The binder covers a surface of mostly loops on a polysaccharide pyruvyl transferase family protein from Roseibacterium persicicum. It is a nanobody, with binding loops CDR1, CDR2 and CDR3. Every structure and effect here comes from comparing computed models, not from measurement.

Target: MTPQVRRFGPEVRFSAVRGPLTRGMVEGMPALPMGDPGILVSEIWPAASAEKAYSVGLVPHQSQVGDPLWKALNEATPASILIDLTNPDINRTFDLFSKCEMIVSTSLHGLIFADAYGIPNVWAAYRDIHPAEAFKFYDYFSSIRRRQFRRLEILHCNRNLTAISPELIDTSHFARVGEYKNRIAAAFPSHLKA

Starting binder: QVQLVESGGGLVQAGDSLTLSCAASGRTSSIYSTGWFRQHPGKEREFVASIKVIGSYKYYADSVKGRFTISRDDVKNMVYLQMNSLKPEDTAVYYCAADKGLFVRRLTPDADYWGQGTQVTVSS

Structure prediction before any mutation:
Amino acid sequence: MTPQVRRFGPEVRFSAVRGPLTRGMVEGMPALPMGDPGILVSEIWPAASAEKAYSVGLVPHQSQVGDPLWKALNEATPASILIDLTNPDINRTFDLFSKCEMIVSTSLHGLIFADAYGIPNVWAAYRDIHPAEAFKFYDYFSSIRRRQFRRLEILHCNRNLTAISPELIDTSHFARVGEYKNRIAAAFPSHLKA
Amino acid sequence: QVQLVESGGGLVQAGDSLTLSCAASGRTSSIYSTGWFRQHPGKEREFVASIKVIGSYKYYADSVKGRFTISRDDVKNMVYLQMNSLKPEDTAVYYCAADKGLFVRRLTPDADYWGQGTQVTVSS
């Protein structure tokens, strides 16, 4: 089912229906001067439960979803769940996020969604990507004043996440997430906020 | 190595409050969970409460939910258990425990480090 999308400046889709959030909304949303509207996902799909079920959600970039590395990481990591952002069941996807104590993501929107739900998260990489792709992360971090820019190099961990240093997990920007959400929400028509 | 030292135990009346403290020293940067177990006479240790460094998630045994509150102070390397509305059945030796496991959700009896225990006695 296709979500209702209302035009405001750039085209933006906020919906519980399949595919658009994972691909169309996150890839098709232009970067607004004031930040990424993906941060508003928690306002559209509030957490269904506060009860945590997983120690970590593993969120591959869409180009990596079929890579055996992710299945191997999931199998080797106690109480973990692999979250595929290309899955059209948006409600299930954000329910899974809310059930995770931590997110490890090679996807920018994996980090944005984790921040939206107030979930500690780690920027990860296992292969270098084009410098222009890396700029998306720095641009987002700058916009929300996230201070930790180092990323976990998964191949250097022997596919074992138990060695994640606490300093790779920075939640100091969480105090500013509400302000950021308000700034982004002000850029959209009020009927989309309701 | 990590050393855990409990304090704050004692004798109180039913309905009273008591605060237990756990001071951690040594290589504390490797600890991701800290919490409390208790042991009634002749029984196995049972989980009471734990708190994680990552996200400050808190876990409570059903028997203490709403009465006990766990908290931590990162600067002092302290974890506290605030025990309110104490009952005679809360009488036990309370142990501080800590674990190096990043992915341990709540503490289990297999925790890596344990304190010596502090007695809490609640009289009717």

Numbering is sequential along each chain. Substituted residues always belong to the binder, and the residues they touch to the target.

Problem: Suppose the starting binder changes Tyr32 to Trp, Thr34 to Leu and Gly101 to Ser. Tyr32, in CDR1, rests on Pro166 and hydrogen-bonds to the Ile164 backbone; the others make no steady contact. What happens to binding?

Solution: It is predicted to improve greatly, making this the best design so far. Trp32 keeps both interactions and also covers the target's Met102, Ile164 and Ser165, while Leu34 and Ser101 make no lasting contact. The larger ring plausibly suits this mostly nonpolar patch, though no substitution is tested alone.

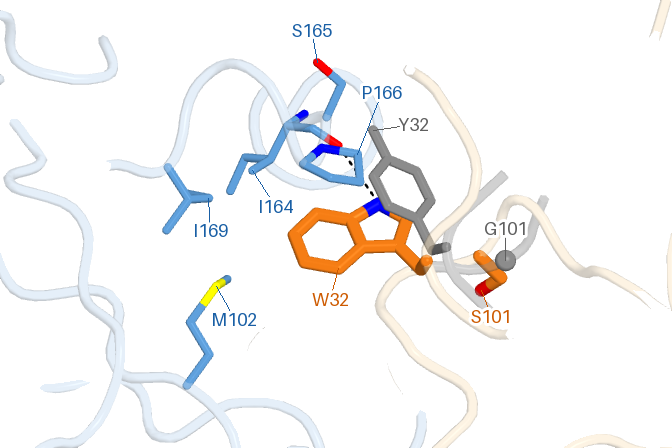
Tyr32 to Trp and Gly101 to Ser near target Met102, Ile164 and Pro166, with old side chains gray, new ones orange and target residues blue. Here and below, any dashes link polar atoms that lie close in one sampled model; some don't hold up in repeat predictions, and the text doesn't count them.

Problem: Ile31 grazes Pro166, binder Lys52 in CDR2 salt-bridges to Glu101, and Leu102 in CDR3 touches Val56, Met102 and Ile164. Ile31 to Leu, Lys52 to Arg and Leu102 to Phe: gain, loss or wash?

Solution: A predicted wash, so none is kept. Leu31 stays peripheral, Arg52 retains the salt bridge, and Phe102 trades Ile164 for Leu161. Preserving charge and nonpolar character may be enough here.

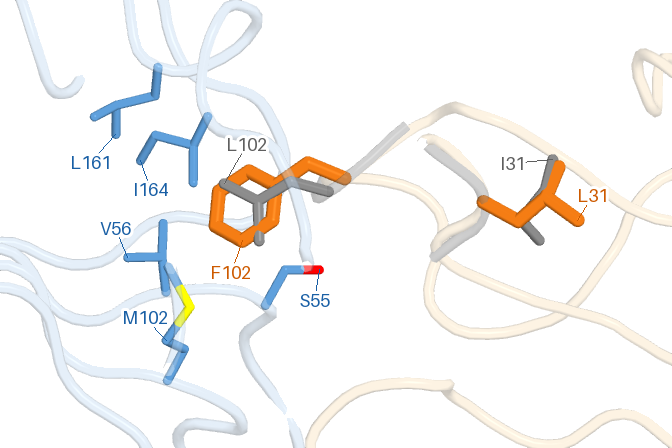
Leu102 to Phe and Ile31 to Leu, with target Val56, Met102 and Leu161.

Problem: Gly55 skims Pro120, and Tyr59 hydrogen-bonds to Glu101. Phe103 contacts Thr77, Pro78, Leu161 and Thr162, with a backbone hydrogen bond to Ser55. Do Gly55 to Met, Tyr59 to Arg and Phe103 to Tyr strengthen, weaken or preserve binding?

Solution: They weaken it, by this estimate. Met55 settles against Pro120 and Phe174, but Arg59 loses the hydrogen bond and Tyr103 leaves Leu161 and Thr162. Those losses may outweigh the added packing.

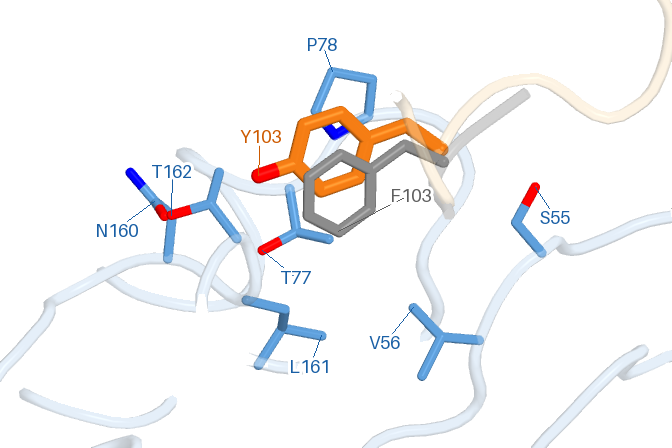
Phe103 to Tyr beside target Thr77, Pro78, Leu161 and Thr162.

Problem: Trp32 covers the Met102 and Pro166 patch, Tyr57 lies against target Lys52 and Glu101, and Tyr59 bonds to Glu101. Should I worry about Trp32 to Met, Tyr57 to Trp and Tyr59 to Gly?

Solution: Yes, predicted binding is far worse. No reliable binding arrangement emerges, so contacts cannot explain it. Disturbing both patches at once may be too much.

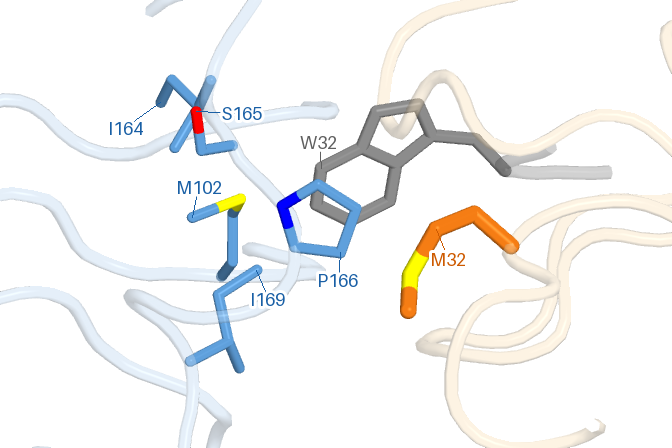
Trp32 to Met beside target Met102, Ile164 and Pro166.

Problem: What is expected from Trp32 to Val and Gly55 to Arg, given the ring's broad footprint and the glycine's faint contact with Pro120?

Solution: Much weaker predicted binding. Arg55 reaches Pro120, Phe174 and the Gly118 backbone, but Val32 holds only Pro166. Valine is probably too short to span the patch.

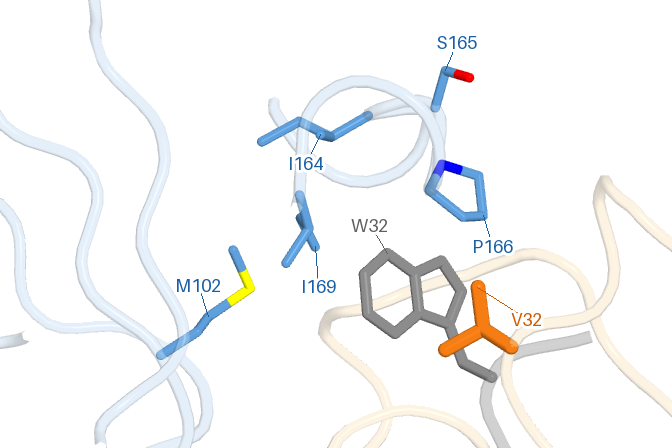
Trp32 to Val beside target Met102, Ile164 and Pro166.

Problem: Ser29 and Ile31 brush the target around Pro166, while Phe103 lies between Pro78 and Leu161. What if we change Ser29 to Ala, Ile31 to Ser and Phe103 to Leu?

Solution: Binding would likely weaken sharply. Ala29 loses touch, Ser31 meets Pro166, and Leu103 exchanges Thr77 and Pro78 for Val56. The binder shifts and Trp32 loses its hold on Met102 and Ile164, which may be the real cost.

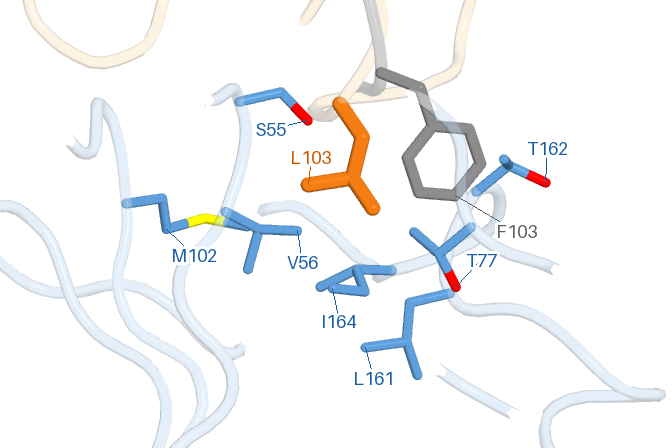
Phe103 to Leu among target Val56, Thr77, Leu161 and Thr162.

Problem: Tyr59 bonds to Glu101. Arg105, in CDR3, hydrogen-bonds to the backbone of target Lys52 and Ala53 and lies along Tyr54, Ser55 and Glu101. Tyr59 to Asn with Arg105 to Glu: gain, loss or wash?

Solution: A large predicted loss, with no dependable placement of the binder. Glutamate cannot donate arginine's hydrogen bonds and might repel the target's Glu101.

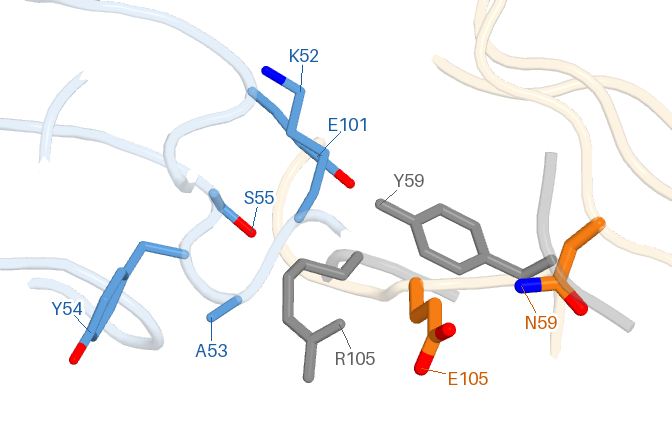
Arg105 to Glu and Tyr59 to Asn near target Lys52, Ala53 and Glu101.

Problem: Gly55 sits near Pro120, and Phe103 reaches from Thr77 to Thr162. What is your best estimate for Gly55 to Ser with Phe103 to Trp?

Solution: Weaker binding, by this estimate. Ser55 contacts Pro120, but Trp103 gives up Thr77 and Leu161, and the binder's Tyr57 and Arg105 slip off Glu101. The bulkier ring may fit poorly and nudge other contacts aside.

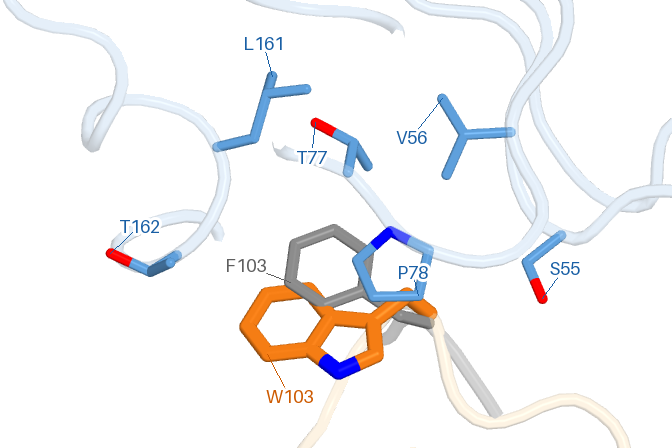
Phe103 to Trp beside target Pro78, Leu161 and Thr162.

Problem: Ile31 and Val104 only graze Pro166 and Ser55, respectively, while Arg105 grips the loop from target Lys52 to Ser55. Is there cause for concern in Ile31 to Val, Val104 to Thr and Arg105 to Gly?

Solution: Yes, binding is predicted to worsen greatly. Val31 stays marginal, and Thr104 gains Ala53 and a hydrogen bond to the Ser55 backbone. Gly105, however, merely skims Glu101, and the missing arginine side chain probably dominates.

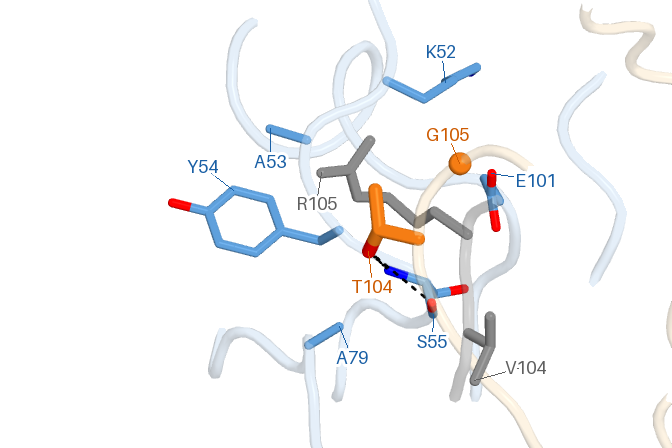
Arg105 to Gly and Val104 to Thr along target Ala53, Ser55 and Glu101.

Problem: Ile31 borders Pro166, while Trp32 and Leu102 share the target's Met102 and Ile164. What is the expected outcome of Ile31 to Trp, Trp32 to Met and Leu102 to Ser?

Solution: Probably much diminished binding. The model cannot place this variant with confidence. Shrinking both residues over the nonpolar patch is a plausible cause, and a neighboring tryptophan does not appear to compensate.

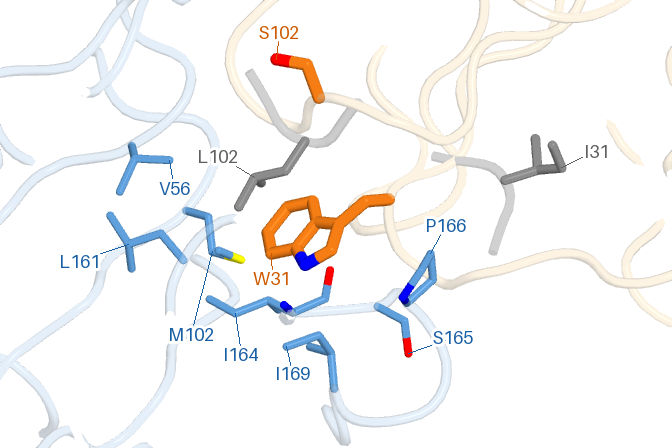
Ile31 to Trp and Leu102 to Ser, overlaid on the earlier design's pose, near target Met102, Ile164 and Pro166.

Problem: Ser29 lightly touches Ser165 through Glu167. Tyr57 rests on target Lys52 and Glu101, hydrogen-bonding to the latter's backbone. Suppose we introduce Ser29 to Asp and Tyr57 to Asn: what follows?

Solution: Binding would probably weaken. Asp29 puts a negative charge against Glu167, and the shorter Asn57 keeps only Lys52. Repulsion and lost contact could both contribute.

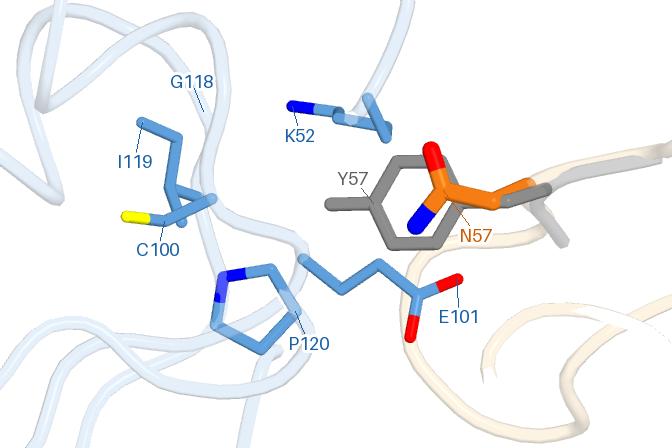
Tyr57 to Asn near target Lys52 and Glu101.

Problem: Asp99 has no steady partner, and Phe103 touches Thr77, Pro78, Leu161 and Thr162. Asp99 to Ser with Phe103 to Thr: gain, loss or wash?

Solution: A predicted gain, and this variant becomes the best design so far. Ser99 also lacks a partner, while Thr103 keeps Pro78, Thr162 and the backbone bond to Ser55. The binder's Leu102 adds Leu161 and a backbone-to-backbone hydrogen bond with Thr162, and Ser29 meets Glu167. Compact threonine may let CDR3 seat more closely, though losing the aspartate could also matter.

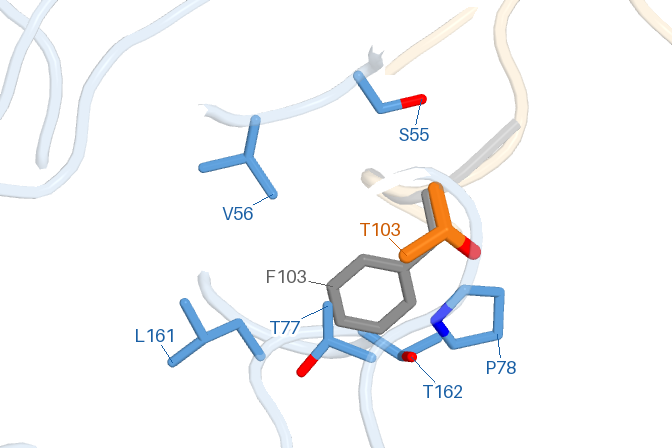
Phe103 to Thr among target Ser55, Pro78 and Thr162.

Problem: Tyr59 hydrogen-bonds to Glu101, and Arg105 to the backbone of target Lys52 and Ala53. Would Tyr59 to Asn with Arg105 to Phe strengthen, weaken or preserve binding?

Solution: It is predicted to weaken greatly. Phe105 covers much the same surface without the hydrogen bonds, Asn59 loses contact, and Leu102 lets go of Thr162. Packing alone seems insufficient here.

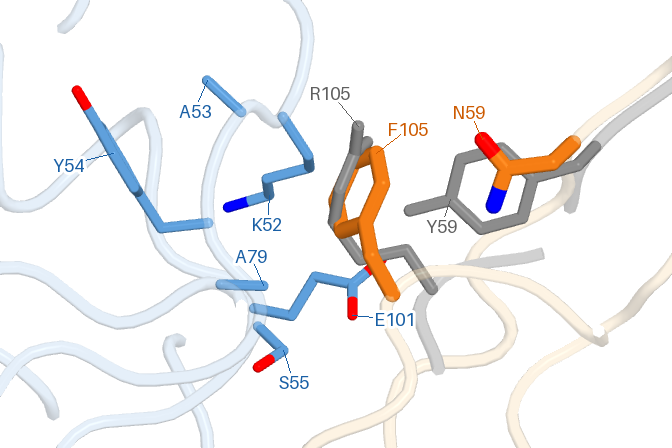
Arg105 to Phe and Tyr59 to Asn near target Ala53, Tyr54 and Glu101.

Problem: Trp32 spans Met102 and Pro166, Lys100 grazes Thr162, and Arg105 holds the Ala53 loop. Should Trp32 to Ser, Lys100 to Asn and Arg105 to Trp worry me?

Solution: Yes, modelled binding falls steeply, and no trustworthy complex forms. Removing both the ring at 32 and the arginine's hydrogen bonds is the likely reason.

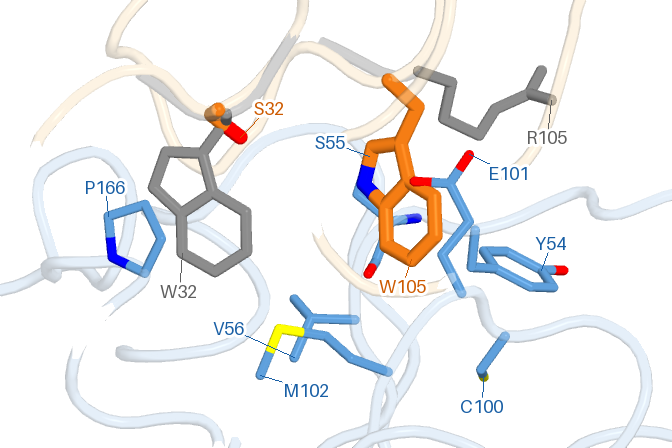
Arg105 to Trp and Trp32 to Ser, overlaid on the earlier design's pose, with target Tyr54, Glu101 and Pro166.

Problem: Trp32 covers Met102 and Ile164 through Pro166, and Ile54 touches Pro120, Pro166 and Ile169. What should we expect from Trp32 to Asn with Ile54 to Tyr?

Solution: Far poorer predicted binding. Tyr54 in the binder keeps the same partners, but Asn32 retains only Pro166. As with valine, lost coverage probably explains the drop.

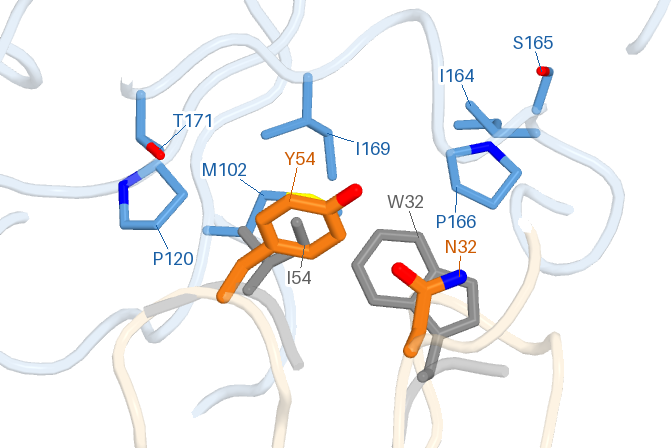
Ile54 to Tyr and Trp32 to Asn near target Pro120, Pro166 and Ile169.

Problem: Ser30 skims Pro166, while Tyr57 and Arg105 hydrogen-bond to the target backbone at Glu101 and around Ala53, respectively. Suppose we change Ser30 to Arg, Tyr57 to Glu and Arg105 to Trp: how does binding respond?

Solution: It would likely weaken severely. Arg30 stays peripheral, Glu57 sits against the like-charged Glu101, and Trp105 rests on target Lys52 through Tyr54. Neither Glu57 nor Trp105 keeps the earlier hydrogen bonds, a probable cause.

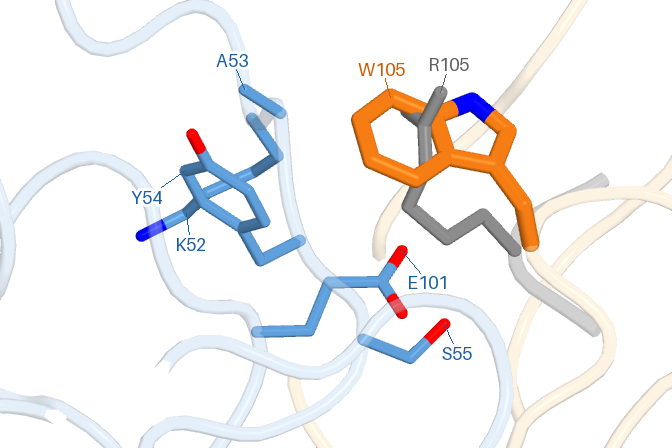
Arg105 to Trp beside target Lys52, Ala53 and Tyr54.

The best design overall carries Tyr32 to Trp, Thr34 to Leu, Asp99 to Ser, Gly101 to Ser and Phe103 to Thr. It is predicted to bind far better than the start, with a confidently modelled interface.

Final binder: QVQLVESGGGLVQAGDSLTLSCAASGRTSSIWSLGWFRQHPGKEREFVASIKVIGSYKYYADSVKGRFTISRDDVKNMVYLQMNSLKPEDTAVYYCAASKSLTVRRLTPDADYWGQGTQVTVSS

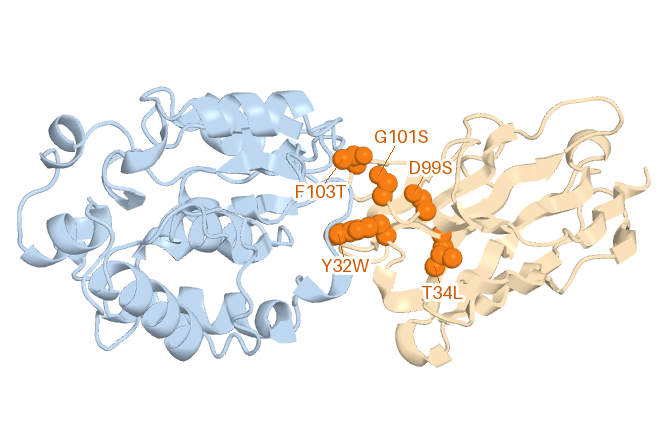
The final complex, with the target pale blue, the binder pale orange and side chains that differ from the start as orange spheres.

Because substitutions always come in groups, the lessons for single positions are inferences. Over the target's nonpolar patch around Met102, Ile164 and Pro166, the predictions favor a broad tryptophan at binder position 32, supported by hydrophobic residues at 54 and 102. Around the target's Glu101 and Ala53 loop, they favor a positive charge at binder position 52, tyrosines at 57 and 59, and hydrogen-bonding arginine at 105. At 103, threonine fares best, in company with Ser99. The predictions argue against shrinking Trp32, replacing Arg105, enlarging the ring at 103, or placing acidic side chains near the target's Glu101 and Glu167.